Fitting an antibody Fv to a GIY-YIG domain-containing protein

A surface that mixes basic and hydrophobic side chains sets a binder two tasks: it must cover the nonpolar groups closely, and it must compensate any charge that it takes out of water. The site studied here, on a GIY-YIG domain-containing protein from Bradyrhizobium, posed this problem to an antibody Fv. All structures and changes in binding described below were predicted by computation, and none was measured.

The target sequence, possibly one domain of the protein, was: MRGEPKAVKAKFGQLIRSPMVQFPNAGERLDVPRLQGVYIIYDPKGRVAHVGRTVRGKRGLHQRLSNHMQGKSSFVAKALDGKGSVLRGRYKYRFIEIKGNRLRAFLEAFAIGQLCPDHIGDGALLSE

The starting Fv was: VH: EVQLLESGGGVVQPGGSLRLSCAASGFTFSSYAMNWVRQAPGRGLEWVSAISISGGTIYYADSVKGRFTISRDNSKNTLYLQMNSLRAEDTAVYYCAKDDQENSEDLLDMVFDYWGQGTLVTVSS VL: DIVMTQSPLSLPVTPGEPASISCRSSQSLKILGSLSALDWYLQKPGQSPQLLIYLGFIQYSGVPDRFSGSGSGTDFTLKISRVEAEDVGVYYCMQSVRQPITFGQGTRLEIK

Predicted complex (target, then binder):
Amino acid sequence: MRGEPKAVKAKFGQLIRSPMVQFPNAGERLDVPRLQGVYIIYDPKGRVAHVGRTVRGKRGLHQRLSNHMQGKSSFVAKALDGKGSVLRGRYKYRFIEIKGNRLRAFLEAFAIGQLCPDHIGDGALLSE
Amino acid sequence: EVQLLESGGGVVQPGGSLRLSCAASGFTFSSYAMNWVRQAPGRGLEWVSAISISGGTIYYADSVKGRFTISRDNSKNTLYLQMNSLRAEDTAVYYCAKDDQENSEDLLDMVFDYWGQGTLVTVSS
Amino acid sequence: DIVMTQSPLSLPVTPGEPASISCRSSQSLKILGSLSALDWYLQKPGQSPQLLIYLGFIQYSGVPDRFSGSGSGTDFTLKISRVEAEDVGVYYCMQSVRQPITFGQGTRLEIK
């Protein structure tokens, strides 16, 4: 195992203390970078709904969060009955850039364990 | 480099008033909640007051409520504490402290990542 | 108000030996999942307090690895695996789950 337990813990601290951002209202653009990272989605009551990471997609966090709003994700399919529009103006998110694939995977797993999100889902592989 | 510098301490008689200032630099002051924490000589830390980024949410410790007023001027990067009706038990070093969360409006789950050097307030007959 | 109780209040230690400081809260400090909003500060002689540990267990940037935090809910521990002379000072736990924010009484760590 090549991951640094200290590095994962430090990045989790940065993630959980990063700015809370509301999903854009209808007609507004999603303002996140097109970088690789890990993110947390919060419901309107501040509970952790989902923790996710970007994978090999070119547009990173922007693509991943856009997919959620478009109903194109396991999280929205299972937790929101496919209604990605429910996120807009109501749900919030945090994120952090993580360039390395290993560290992103370890950080996501660590954050899932610490935050116990309501939905543990993925491309079917994370929860299995 | 984040810096917080308190000033305005001094010696005052019971019933008197003082205004403390905390000059902030090295970060976007208007994006962070700010706090006052005091320490009586030889004693532990006591939280005094907190103010949100906009100034819209404010809390006070019961021991100072009605006598102290926290405020901020985001255009001057300065936090203030107006202390009225001072009592001997208000004698302490007063620190300002920065919450680490950017753009958080509530005053919960705060973590004080930077503290000033403190300014001494002595209330004595 | 949430009462924060530290133990011991005075902790003489021999350099190179471990030290352990307890903090107990009168109410749960849990906030999200398994996280608790419990922080540890060190005030070295003649200095302002400095952040050591936040969220119960995360070391603040630049804090040596010999400092670790553990616990959840109402019972928390700060451990120093090998005390060094520069670790002398007063250690405070703090909760910010509920207003008013409250500190423990402090634990004075001294070299024997």
């Amino acid at each position: 195992m090549r991951g640094e337990p200290k590095a994962v813990k430090a990045k989790f601290g940065q993630l959980i203390r990063s700015p809370m951002v509301q999903f854009p209202n209808a007609g507004e653009r999603l303002d996140v970078p097109r970088l690789q990272g890990v993110y947390i989605i919060y419901d309107p009551k501040g509970r952790v709904a989902h923790v996710g990471r970007t994978v090999r997609g070119k547009r990173g966090l922007h693509q991943r969060l856009s997919n959620h709003m478009q109903g194109k994700s396991s999280f929205v399919a299972k937790a929101l009955d496919g209604k990605g529009s429910v996120l807009r103006g109501r749900y919030k998110y945090r994120f952090i850039e993580i360039k390395g694939n290993r560290l992103r995977a370890f950080l996501e797993a660590f954050a899932i364990g610490q935050l116990c999100p309501d939905h543990i889902g993925d491309g079917a592989l994370l929860s299995e | 480099e984040v810096q917080l510098l308190e000033s305005g301490g001094g010696v005052v008689q019971p019933g008197g008033s003082l205004r403390l200032s905390c000059a902030a630099s090295g970060f976007t002051f208007s994006s962070y909640a700010m706090n006052w924490v005091r320490q009586a000589p030889g004693r532990g830390l006591e939280w005094v007051s907190a103010i949100s980024i906009s100034g819209g949410t404010i809390y006070y410790a019961d021991s100072v409520k009605g006598r102290f007023t926290i405020s901020r001027d985001n255009s001057k990067n300065t936090l203030y504490l107006q202390m009225n009706s001072l009592r001997a038990e208000d004698t302490a070093v007063y620190y300002c402290a920065k919450d680490d969360q950017e753009n958080s409006e509530d005053l919960l789950d705060m973590v004080f990542d930077y503290w000033g050097q403190g300014t001494l307030v002595t209330v004595s007959s | 108000d949430i009462v924060m109780t530290q133990s011991p209040l005075s902790l003489p230690v021999t350099p190179g030996e471990p030290a352990s400081i307890s903090c107990r809260s009168s109410q749960s400090l849990k906030i999200l999942g398994s996280l608790s909003a419990l922080d540890w500060y060190l005030q070295k002689p003649g200095q302002s307090p400095q952040l050591l540990i936040y969220l119960g267990f995360i070391q603040y940037s630049g804090v040596p690895d010999r400092f670790s935090g553990s616990g959840s809910g109402t019972d928390f521990t700060l451990k120093i695996s090998r005390v060094e002379a520069e670790d002398v000072g007063v250690y405070y736990c703090m909760q910010s789950v509920r207003q008013p924010i409250t500190f423990g009484q402090g634990t004075r760590l001294e070299i024997k």

Numbering is sequential along each chain. Binder residues are marked VH or VL, and all others belong to the target. Initially, CDR-H3 gathered around target R17: VH D99 and D100 formed salt bridges, VH D109 made a backbone hydrogen bond, and VH Q101 and V111 lay against it. VL covered the neighbouring, largely helical surface, including target F12, G13, I16, F110, Q114 and L115. Each trial altered the best design so far, here called the working design.

Trial 1 introduced VH T57S+V111L, and the predicted verdict was beneficial. VH position 57 had no stable contact before or after, while VH L111 rested on R17 as valine had, and VH E102 lost its packing against P19. The longer leucine may have fitted the arginine's aliphatic stem better, although the edits were not separated. Both entered the working design.

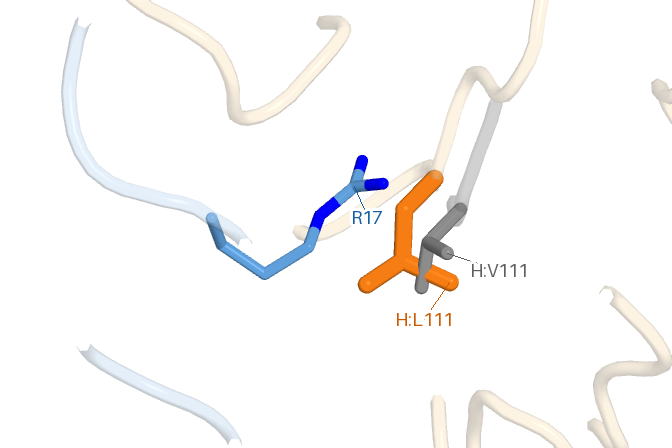
VH V111L beside target R17, with the old side chain in gray, the new one in orange and the target in blue. Dashes in these pictures mark polar contacts in a single prediction; the text follows the consensus of the predictions, so the two can differ.

In trial 2, VH E102K with VL G56A+I58V was predicted to favor complex formation. VH position 102 only grazed P19 with either charge, and VL position 56 remained without a lasting contact. The shorter VL V58 kept G13 but gave up F12, which VL F57 regained. Trimming one side chain may have let its aromatic neighbour settle, though the contacts did not single out a cause. All three edits were kept.

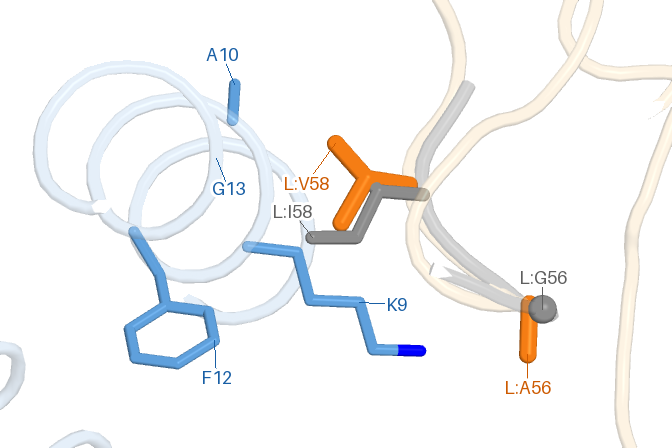
VL I58V and G56A with target K9, A10, F12 and G13.

With VH D100S and VL L35A+Y54R in trial 3, the modelled hold on the target loosened greatly. No reliable pose emerged, so only the old contacts offered clues. Serine removed a charge paired with R17, and alanine shortened a leucine that had touched F12, I16, Q114 and L115. Arginine put a positive charge where VL Y54 had lain against G13 and R17, plausibly repelling the latter. The edits were discarded.

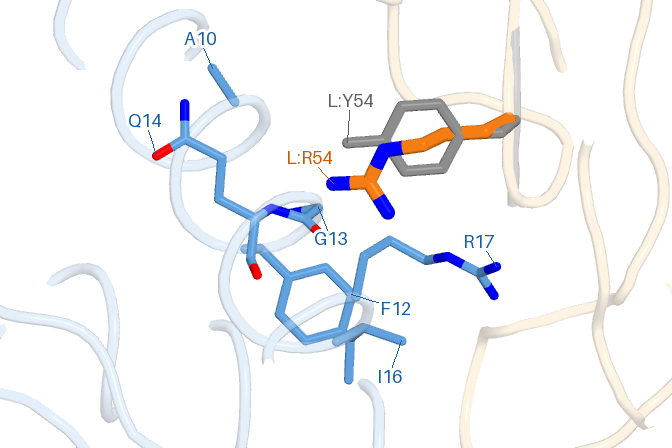
VL Y54R, laid onto the earlier design's pose, with target G13, Q14, I16 and R17.

Trial 4 combined VH K102F with VL G33D+V58D, and the computed verdict was strongly detrimental. The Fv could not be placed with confidence. VH K102 had only brushed P19, and VL G33 had skirted Q114, L115 and C116. VL V58 had covered G13, where an aspartate would probably shed water without finding a side chain to pair with. The working design stood.

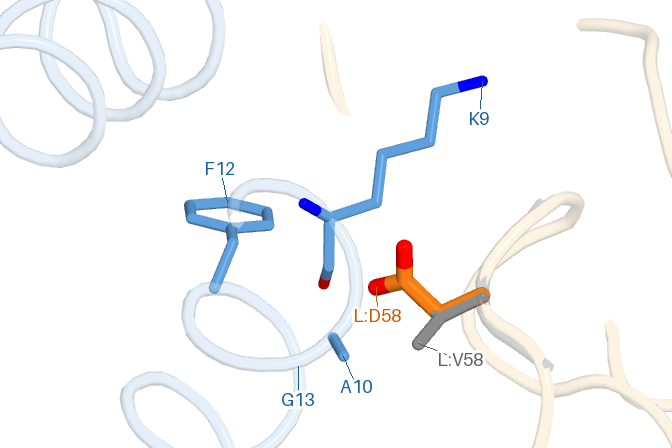
VL V58D, superimposed on the earlier design's pose, with target K9, A10, F12 and G13.

In trial 5, VH D109E+L111V was predicted to leave complex formation essentially unaffected. Glutamate preserved the backbone hydrogen bond to R17, and valine still packed there. VH Q101 gained hydrogen bonds to R94 and the backbone of S18, without net benefit. Both replacements seemed tolerated, though opposing effects could have cancelled. Neither was adopted from this trial.

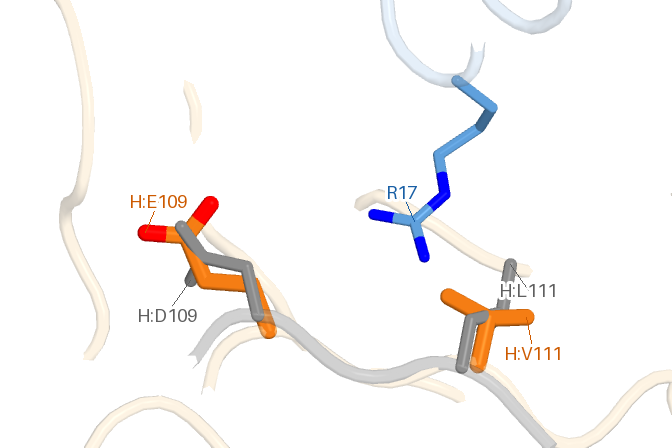
VH D109E and L111V around target R17.

With VH L111F and VL L35V+V58L in trial 6, the predicted grip weakened sharply. VL V35 kept F12 and Q114 but no longer reached I16 or L115, and VL L58 met K9 and F12 instead of G13. VH F111 still touched R17, but the contacts of VH D99, Q101 and D109 with that arginine disappeared, perhaps because the ring crowded the loop. A new contact between VL L32 and target Y42 did not compensate, and the variant was dropped.

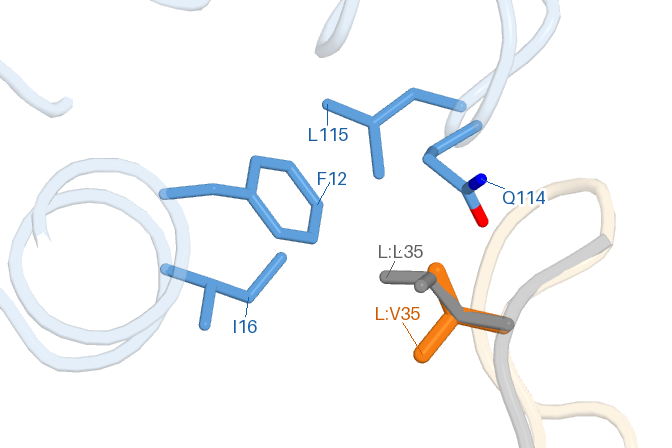
VL L35V with target F12, I16, Q114 and L115.

Trial 7 tested VH D100A with VL Y54H+L55W, which the prediction judged highly detrimental. The bound arrangement became uncertain. Alanine could not maintain the salt bridge to R17, histidine offered G13 and R17 a smaller, more polar ring, and tryptophan may have been too large for the place of VL L55 against I16. None was retained.

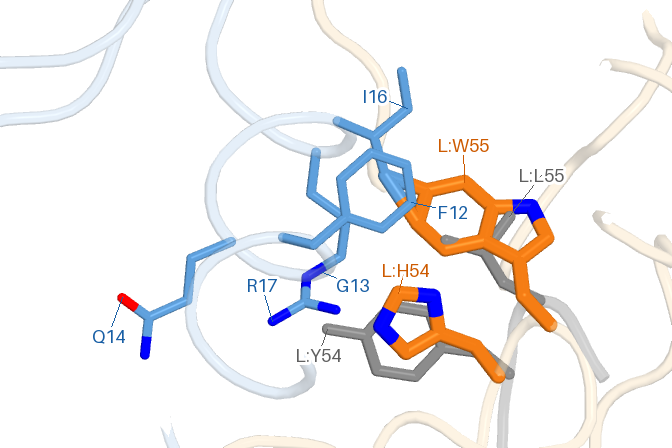
VL Y54H and L55W with target F12, G13, Q14, I16 and R17.

In trial 8, VL G33N+S34D+F57V was expected to disfavor complex formation strongly. No dependable geometry was obtained. VL S34 had hydrogen-bonded to both the backbone and side chain of Q114, and changing it together with the adjacent glycine may have distorted that stretch of loop. Valine was also unlikely to span K9, F12, F110 and Q114 as VL F57 had. The edits were set aside.

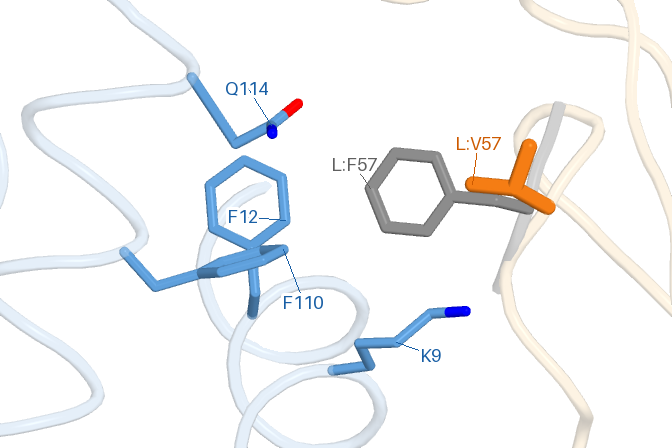
VL F57V with target K9, F12, F110 and Q114.

With VH D109G and VL G33P+F57E in trial 9, the computed hold slackened severely. In the absence of a trustworthy pose, one plausible cause was the carboxylate introduced where VL F57 had met the rings of F12 and F110, even with K9 nearby. Proline could also have strained CDR-L1, and glycine could have loosened the VH backbone that bonded to R17. The working design was unchanged.

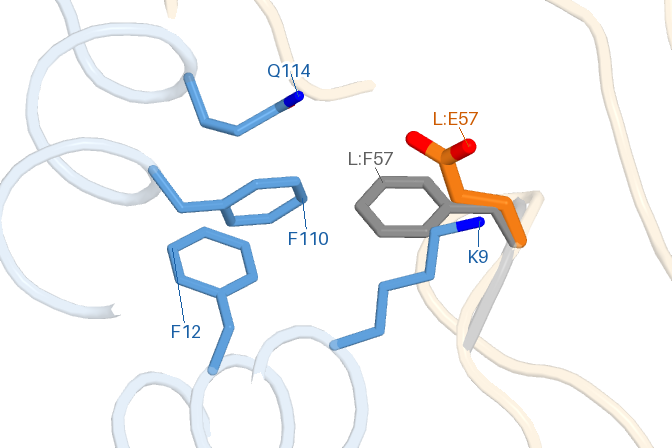
VL F57E, laid onto the earlier design's pose, with target K9, F12, F110 and Q114.

Trial 10 joined VH D109E+M110Q to VL L32Y, and the modelled verdict was beneficial. VL Y32 kept the leucine's contacts with V48 and L115 and added target Y42. VH E109 retained the backbone bond to R17, which VH position 110 still only skimmed. Meanwhile, Q114 lost its side-chain hydrogen bond with VL S34 and its packing with VL L35. Wider coverage by the tyrosine ring may have outweighed these losses, but its contribution was not isolated. All three edits were carried forward.

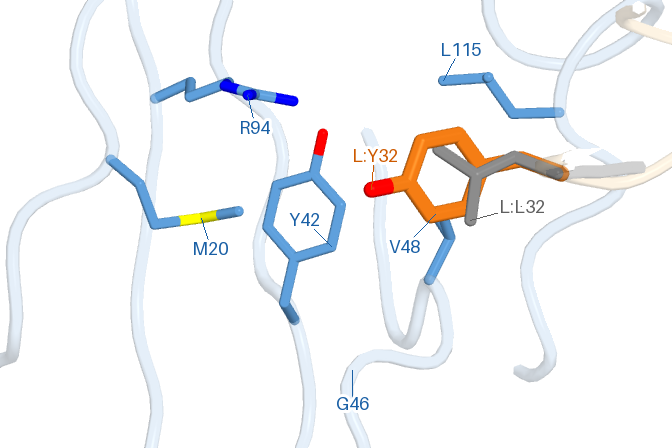
VL L32Y with target M20, Y42, G46, V48, R94 and L115.

In trial 11, VH Q110F+L111F with VL Y32H was predicted to disfavor binding heavily. The complex had no well-defined pose. Two adjacent phenylalanines may have overcrowded the space around R17, consistent with trial 6, while histidine offered less nonpolar surface to Y42, V48 and L115. The variant was rejected.

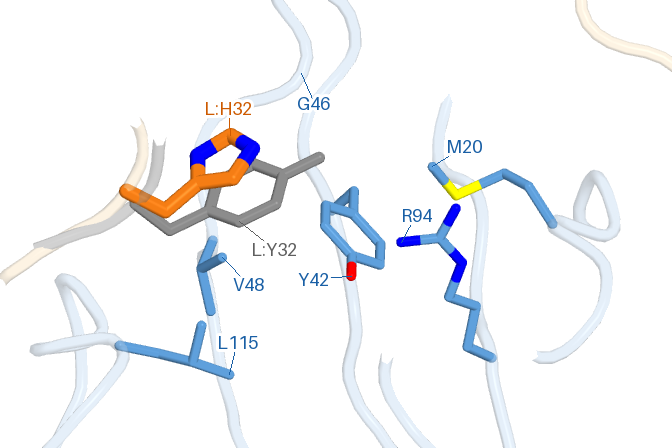
VL Y32H near target Y42, V48 and L115.

With VH L111R and VL Y32W+Y54D in trial 12, the expected hold became far looser. The new contacts could not be assigned reliably. Arginine replaced a nonpolar neighbour of R17 with a like charge, and tryptophan may have overfilled the site of VL Y32. Aspartate might have attracted R17, but it removed the ring that had covered that residue and G13. None of these edits was kept.

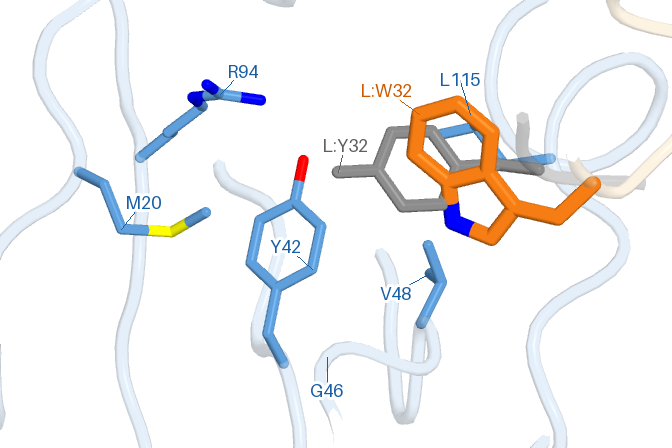
VL Y32W near target Y42, V48 and L115.

Trial 13 examined VH K102Y with VL Y54F+L55W, and the predicted effect was severely detrimental. No credible pose was found. VH K102 had scarcely met P19, and phenylalanine removed only the hydroxyl of VL Y54. Crowding of I16 by tryptophan would fit both this result and trial 7, but the lost hydroxyl or the new VH ring could also have mattered. The working design remained in place.

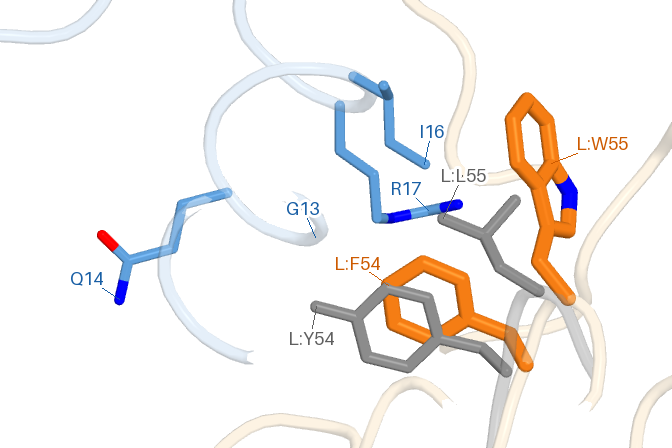
VL Y54F and L55W with target G13, Q14, I16 and R17.

In trial 14, VH D100E with VL S34R+F57Y was computed to disfavor complex formation strongly. VH E100 kept the salt bridge and added packing against R17. VL R34 retained the bond between its backbone and that of Q114 but lost serine's additional bond to that backbone. VL Y57 still touched K9 and F110, but left F12 and exchanged packing on Q114 for a hydrogen bond. The losses may have outweighed the gains, although such modest changes did not clearly explain so large a decline. The edits were not adopted.

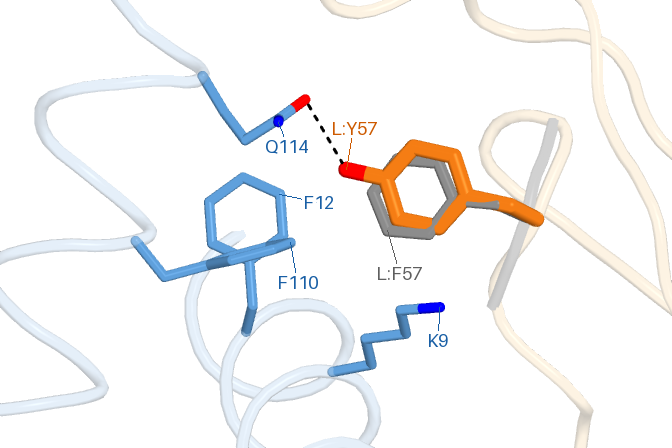
VL F57Y with target K9, F12, F110 and Q114.

The best design overall came from trial 10 and carried VH T57S+E102K+D109E+M110Q+V111L and VL L32Y+G56A+I58V. It was predicted to be far better than the starting Fv, and its interface was modelled with confidence.

Its sequence was: VH: EVQLLESGGGVVQPGGSLRLSCAASGFTFSSYAMNWVRQAPGRGLEWVSAISISGGSIYYADSVKGRFTISRDNSKNTLYLQMNSLRAEDTAVYYCAKDDQKNSEDLLEQLFDYWGQGTLVTVSS VL: DIVMTQSPLSLPVTPGEPASISCRSSQSLKIYGSLSALDWYLQKPGQSPQLLIYLAFVQYSGVPDRFSGSGSGTDFTLKISRVEAEDVGVYYCMQSVRQPITFGQGTRLEIK

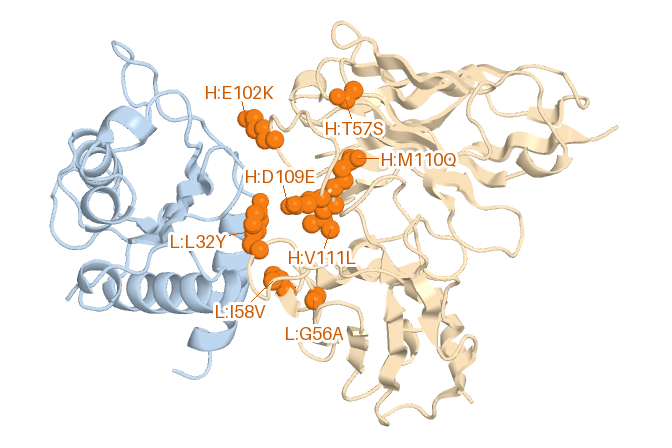
The final complex, with the target in pale blue, the binder in pale orange and side chains that differ from the start as orange spheres.

Taken together, the predictions favored a binder that surrounded target R17 with complementary charge and moderate bulk. VH D99 and D100 supplied the salt bridges, VH Q101 and E109 the hydrogen bonds, and leucine at VH 111 the packing, with valine apparently tolerated. On the adjoining surface they favored aromatic rings: VL Y32 against target Y42, V48 and L115, VL Y54 over G13 and R17, and VL F57 among K9, F12, F110 and Q114. Aliphatic VL L35, L55 and V58 filled in around F12, G13 and I16, the small VL S34 bonded to the backbone of Q114, and VL D65 paired with K6.

The predictions disfavored combinations that removed the acid at VH 100, put phenylalanine or arginine at VH 111, shortened VL L35, enlarged VL L55, placed acids at VL 57 or 58, or replaced VL G33, S34, Y54 or F57. Because every such edit came with others, these warnings applied more firmly to the combinations than to any single substitution.